Engineer: The target is a response regulator from Carboxylicivirga: MKKQQRLKYYLVDDSSEFIEAIKLYIEYELKGTIIGSSSDGKLAISDNRIFDADVIIMDIVMKYLDGFSTSTILTETNPQLKIIAVTNSQEYITKRQLLSSGFSGCICKNCAFEELPLAISRVFEGKYHFSSDLLIDN

The starting nanobody, numbered sequentially along its chain, is: QVQLVESGGGLVRTGGSLRLSCAASGSTSGIVFMKWYRQAPGLQREWIATIFRDGRVEYASSVEGRFTGSRENEETVYLYLNNLEPEDTAVYYCEVLVLKGFRYYWGQGTQVTVSS

This is the structural model for those sequences.
């Protein structure tokens, strides 16, 4: 019976603490499956598993290849990918930068446990989700 | 409710060793990670180590090689302090992220005093 489908997640972040926390949150609270993770954008685009993800959760500030560049590369060839950016609340980021890089949303890392369910829901409805706590622009 | 209890602090001479412990009790449903911090008087709190569910430990550069973290069980971790120096004098705090509700909790700390 396929009444419930577990969403597949791919995580891109150089923080082991954040990866561990979000991985467990997804598995235990969201009932999702983690199909892979990478510590930077260069590793992420080299991992074919990322293209099987229903949702990609991606840090913006990373070594080697940042989240803007990584998302641009991924969505250029796979525009259907749903990528939600995560960032520190003190970073200056514009909605225009996020949209032009192919992100479907952006949330604050400190609020991830509170906002991620809503962000995913909106993104799957075909909407964008940008956290009001970021206060970047419209 | 979750409670954290740190213990194992005390007075020790330079070059000495201590073992700190942090035990979580209450409605945790499990631990995501436990972290050690310390705070000396008049200074900002300093992250020391993070002990993950699988037992892997990450350390601040200031203590790497001298301090060792380990996980005793799901709710208890240790921090072994070796080759202690006077600058290690501080209150050592434990912070935990628990699975139930994905909430953070902090203890009240345990004092470590290193005499010359």
């Amino acid at each position: 019976m396929k009444k419930q489908q577990r969403l597949k997640y791919y995580l891109v972040d150089d923080s082991s603490e954040f990866i561990e926390a979000i991985k467990l949150y997804i598995e235990y609270e969201l009932k999702g499956t983690i199909i892979g993770s990478s510590s930077d954008g260069k590793l992420a685009i080299s991992d074919n598993r990322i293209f099987d993800a229903d949702v990609i959760i991606m840090d913006i500030v990373m070594k080697y290849l940042d989240g803007f560049s990584t998302s641009t590369i991924l969505t250029e060839t796979n525009p259907q990918l749903k990528i939600i950016a995560v960032t520190n609340s003190q970073e200056y980021i514009t909605k225009r930068q996020l949209l032009s890089s192919g992100f479907s949303g952006c949330i604050c890392k400190n609020c991830a446990f509170e906002e991620l369910p809503l962000a995913i829901s909106r993104v799957f409805e075909g909407k964008y989700h940008f956290s009001s706590d970021l206060l970047i622009d419209n | 409710q979750v409670q954290l209890v740190e213990s194992g602090g005390g007075l020790v001479r330079t070059g000495g060793s201590l073992r700190l412990s942090c035990a979580a009790s209450g409605s945790t449903s499990g631990i995501v990670f436990m972290k050690w911090y310390r705070q000396a008087p008049g200074l900002q709190r300093e992250w020391i180590a993070t002990i993950f569910r699988d037992g892997r430990v990450e350390y601040a550069s200031s203590v790497e090689g001298r301090f060792t973290g380990s996980r005793e069980n799901e709710e208890t971790v240790y921090l072994y302090l070796n080759n202690l120096e006077p600058e290690d004098t501080a209150v050592y705090y434990c912070e935990v992220l628990v699975l139930k509700g994905f909430r953070y909790y902090w203890g009240q700390g345990t004092q470590v005093t290193v005499s010359s």

Where do they meet?

Analyst: Mainly along the target's helical stretch from Ser16 to Tyr25, and at its loop residue Phe113. Its Glu17 and Glu20 form an acidic patch, while Ala21, Leu24, Tyr25 and Phe113 offer hydrophobic surface. However plausible, these structures and binding effects are predictions, not measurements.

Engineer: The first trial combines K35N, V57T and Y104R. Lys35 in CDR1 forms a salt bridge with target Glu17; the other two make no steady contact. What happens?

Analyst: Computed binding goes down sharply, and no reliable pose emerges. Losing the salt bridge may contribute, though that substitution isn't isolated.

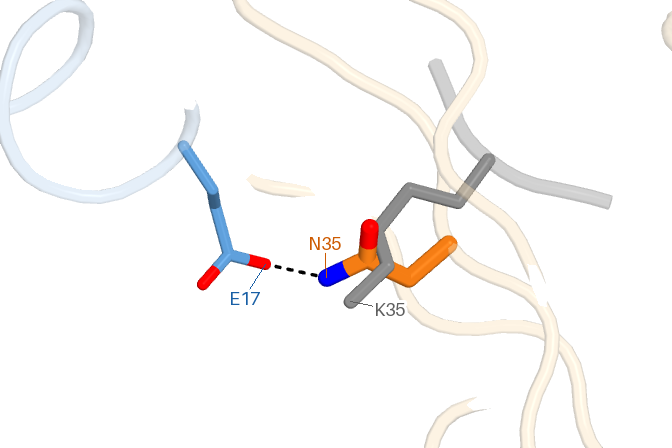
K35N beside target Glu17, with the old side chain gray, the new one orange and target residues blue. Only one of the repeated predictions is pictured each time, with dashes for its possible hydrogen bonds; the description keeps to bonds found in a majority of the models.

Engineer: What about F33L, F102S and Y104I? Binder Phe33 rests on target Glu17, and Phe102 in CDR3 on target Leu24, Tyr25, Glu29 and Phe113.

Analyst: Predicted affinity decreases greatly. The nanobody's placement is uncertain, perhaps because removing three aromatic rings leaves too little packing surface.

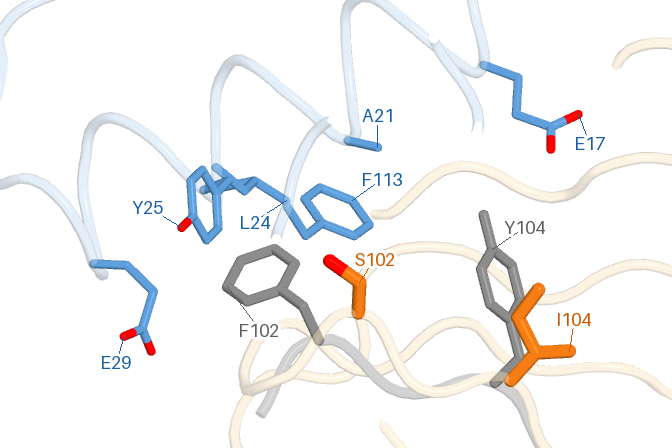
F102S and Y104I, overlaid on the earlier pose, near target Glu17, Leu24, Tyr25 and Phe113.

Engineer: And F102Y with Y104R, at those same CDR3 positions?

Analyst: The pair is expected to hurt. Without a dependable pose, there are no contacts to explain why.

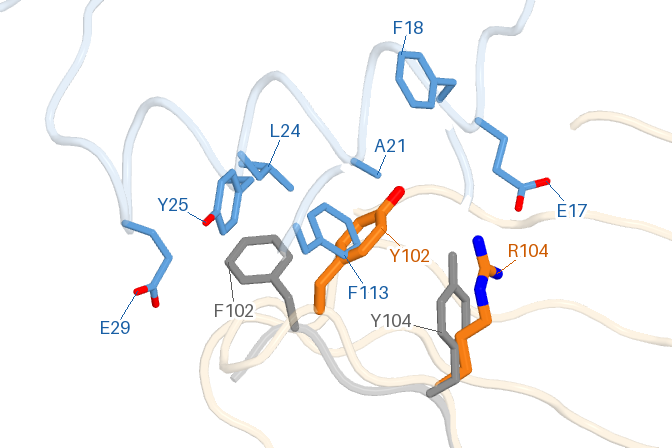
F102Y and Y104R, overlaid on the earlier pose, near target Glu17, Tyr25 and Phe113.

Engineer: Next come K35R, F52I and L99I. Phe52 in CDR2 covers target Ser16, Glu17 and Glu20, while Leu99 in CDR3 meets target Leu24.

Analyst: They are predicted to weaken binding severely, leaving the pose unresolved. Isoleucine may fit either spot poorly, but the three effects can't be separated.

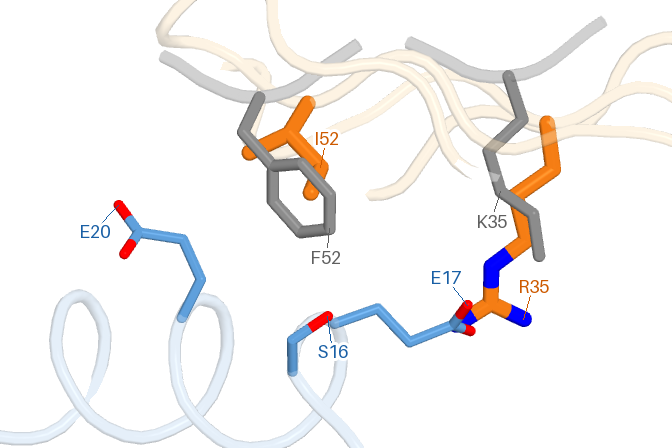
F52I and K35R near target Ser16, Glu17 and Glu20.

Engineer: How about G30I, T50I and F102Y? Gly30 in CDR1 has no stable contact, Thr50 in CDR2 grazes target Glu17, and binder Phe102 lies on the hydrophobic patch.

Analyst: Computed binding goes up, making this the baseline. Ile30 reaches target Tyr28, Ile50 presses against target Glu17, and Tyr102 sits against target Asn110 and Phe113. Binder Leu99 gains target Tyr25, while binder Lys35, Phe52 and Leu97 lose some packing. The added surface plausibly outweighs those losses.

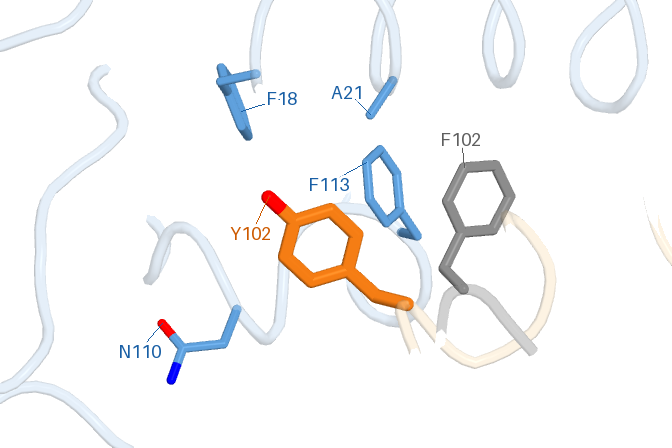
F102Y, with the old binder overlaid on the new pose, near target Phe18, Ala21, Asn110 and Phe113.

Engineer: Then L99Y and Y102M? Leu99 now touches target Leu24 and Tyr25, and Tyr102 the target loop.

Analyst: Predicted affinity decreases steeply, with no trustworthy pose. Crowding at position 99 or losing the ring at 102 could be responsible.

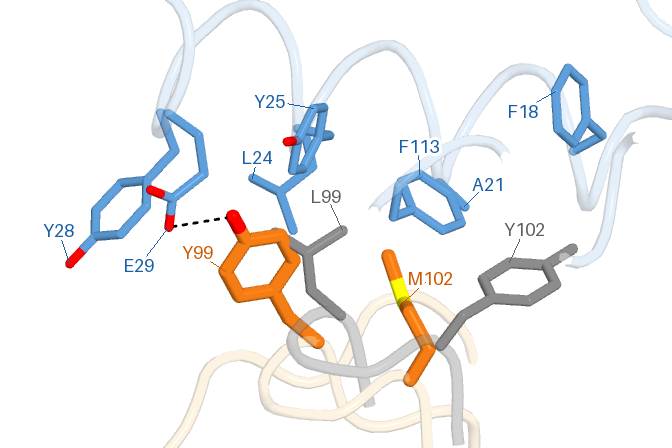
L99Y and Y102M near target Leu24, Tyr25 and Phe113.

Engineer: What of F33Y, L99V and G101N? Phe33 still leans on target Glu17 and Leu99 on the helix; Gly101 has no regular partner.

Analyst: These are expected to hurt. Tyr33 and Val99 keep the same partners, and Asn101 finds none. Binder Asp54 approaches target Glu20, possibly adding repulsion, but the contacts explain little.

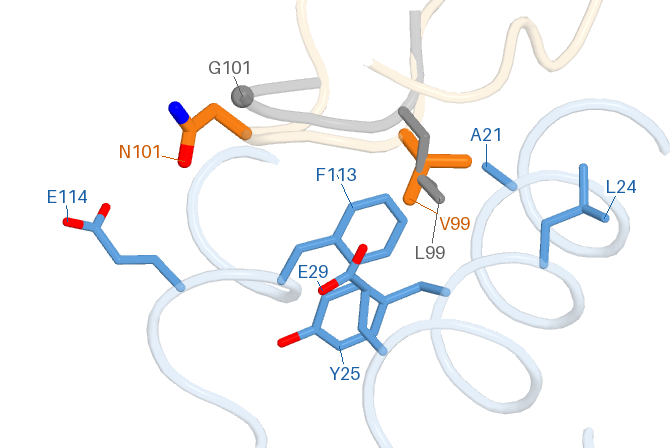
L99V and G101N near target Leu24, Tyr25 and Phe113.

Engineer: And F33S alone, replacing that ring against target Glu17?

Analyst: Predicted affinity increases, and Ser33 joins the baseline. It hydrogen-bonds to Glu17, suggesting that a small polar group suits this carboxylate better than a ring. Binder Leu97 now contacts Glu17 too, and Leu99 gains target Ala21, although binder Glu95 brings a like charge near Glu17.

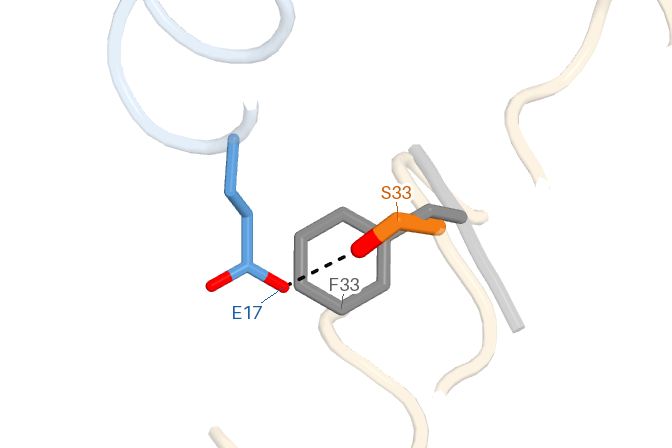
F33S beside target Glu17.

Engineer: Next are S33I and L99V. Ser33 makes that hydrogen bond, and Leu99 spans target Ala21, Leu24, Tyr25 and Phe113.

Analyst: Computed binding goes down a long way. Ile33 merely touches target Glu17, and Val99 misses Ala21 and Phe113. Binder Glu58 also loses its hydrogen bond to target Ser16, and binder Tyr104 its packing on Glu17. Lost polar bonds and shorter reach probably both matter.

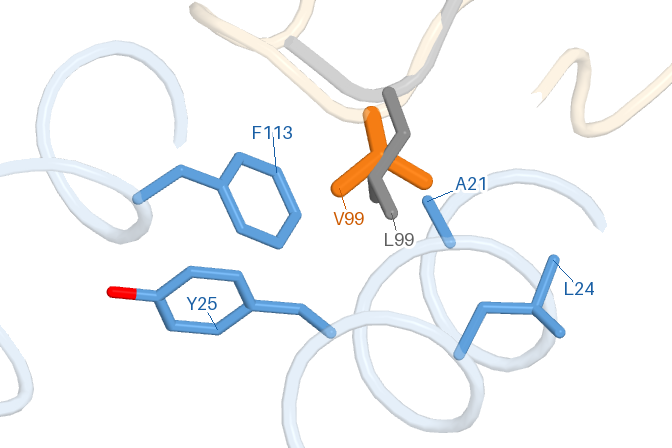
L99V near target Ala21, Leu24, Tyr25 and Phe113.

Engineer: What does I50V do? Ile50 lies against target Glu17.

Analyst: It is predicted to weaken binding. Valine only brushes Glu17, as threonine did, so isoleucine's extra carbon appears to close a gap.

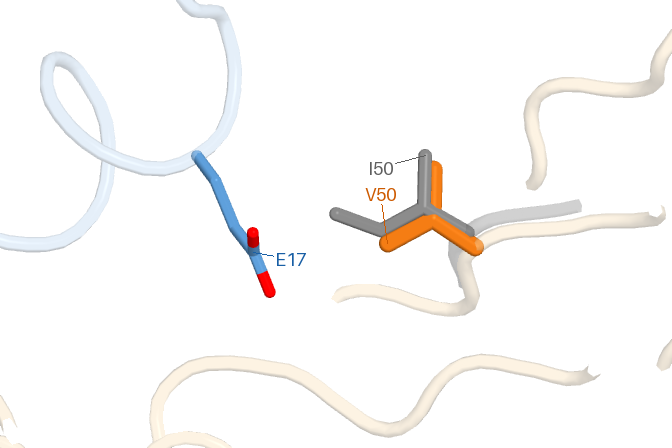
I50V beside target Glu17.

Engineer: And L97I in CDR3, where leucine also contacts target Glu17?

Analyst: Predicted affinity decreases sharply. Ile97 keeps that contact, but binder Tyr104 loses its hydrogen bond and packing with Glu17. Branching closer to the backbone may disturb neighbouring side chains.

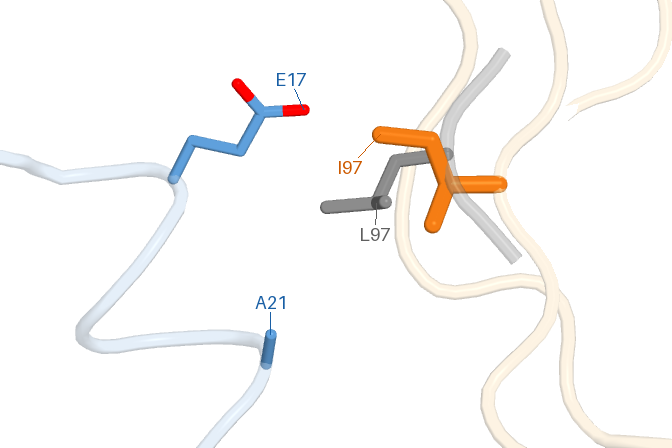
L97I near target Glu17 and Ala21.

Engineer: How do V57T and Y104R fare? Val57 in CDR2 has no steady contact, while Tyr104 hydrogen-bonds to target Glu17.

Analyst: They are expected to help, and both enter the baseline. Arg104 forms a salt bridge with Glu17, while Thr57 stays off the interface. Binder Tyr102 gains packing on target Asn110, and binder Asp54 nears target Glu20. The bridge is a plausible cause, though not isolated. Both substitutions appeared in the first trial alongside K35N, so their value seems to depend on the surrounding residues.

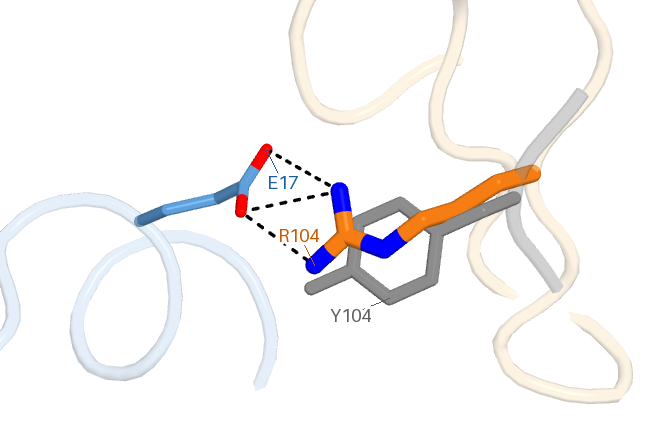
Y104R beside target Glu17.

Engineer: Consider I30V, R53I and L99Y. Ile30 touches target Tyr28, Arg53 in CDR2 touches target Leu24, and Leu99 occupies the hydrophobic patch.

Analyst: Computed binding goes down heavily, and no convincing placement remains. This echoes the earlier L99Y trial, hinting that tyrosine is too bulky there, though other substitutions accompany it both times.

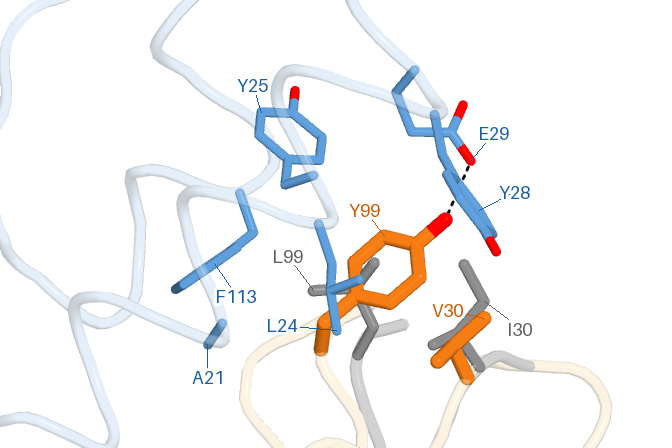
L99Y and I30V near target Leu24, Tyr25, Tyr28 and Phe113.

Engineer: What about K35R by itself, at the salt bridge to target Glu17?

Analyst: Predicted affinity is essentially unchanged, so the baseline keeps lysine. Arginine preserves the bridge, suggesting that either positive side chain serves.

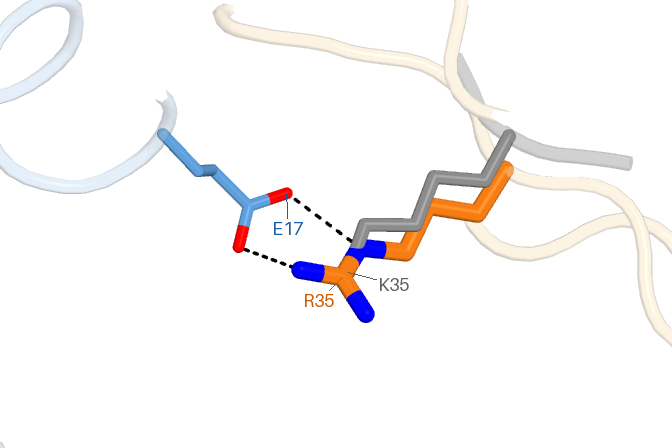
K35R beside target Glu17.

Engineer: And F52Q with R56E? Phe52 covers target Ser16, Glu17 and Glu20, and Arg56 in CDR2 forms a salt bridge with Glu20.

Analyst: They are predicted to weaken binding greatly. Gln52 only skims those residues, Glu56 has no lasting contact, and binder Glu58 loses its bond to Ser16. Binder Tyr102 trades packing on target Asn110 for Phe18. Losing the ring and reversing a charge beside the acidic patch probably both cost something.

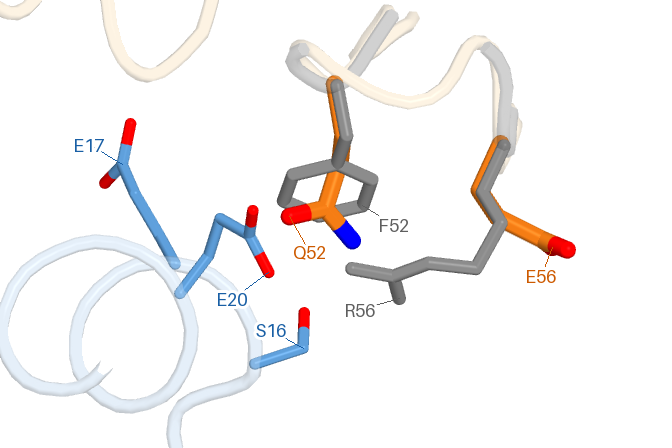
F52Q and R56E near target Ser16, Glu17 and Glu20.

Engineer: Which design comes out best overall?

Analyst: The one carrying G30I, F33S, T50I, V57T, F102Y and Y104R, with a confidently modelled interface and predicted binding far above the start: QVQLVESGGGLVRTGGSLRLSCAASGSTSIIVSMKWYRQAPGLQREWIAIIFRDGRTEYASSVEGRFTGSRENEETVYLYLNNLEPEDTAVYYCEVLVLKGYRRYWGQGTQVTVSS

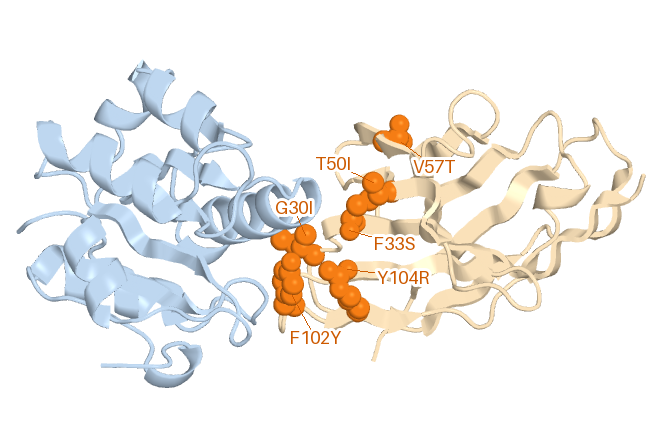
The final complex, with the target pale blue, the binder pale orange and side chains differing from the start as orange spheres.

Engineer: So what does this target want from a binder?

Analyst: The predictions favor surrounding target Glu17 with positive charges at binder positions 35 and 104, a small hydrogen-bond donor at 33, isoleucine at 50 and leucine at 97. Nearby, they favor keeping binder Phe52 on the helix, Arg56 paired with target Glu20, and Glu58 bonded to target Ser16.

On the hydrophobic side, the preferred design sets binder Ile30 against target Tyr28, binder Val32 and Leu99 around target Ala21 and Leu24, and binder Tyr102 against the target loop, hydrogen-bonded to Asn110.

Shortening Ile50 or shifting the branch of Leu97 is expected to hurt. Combined substitutions also argue, less directly, against replacing Leu99 or Phe52, putting bulk back at 33, or removing positive charge at 35 or 56.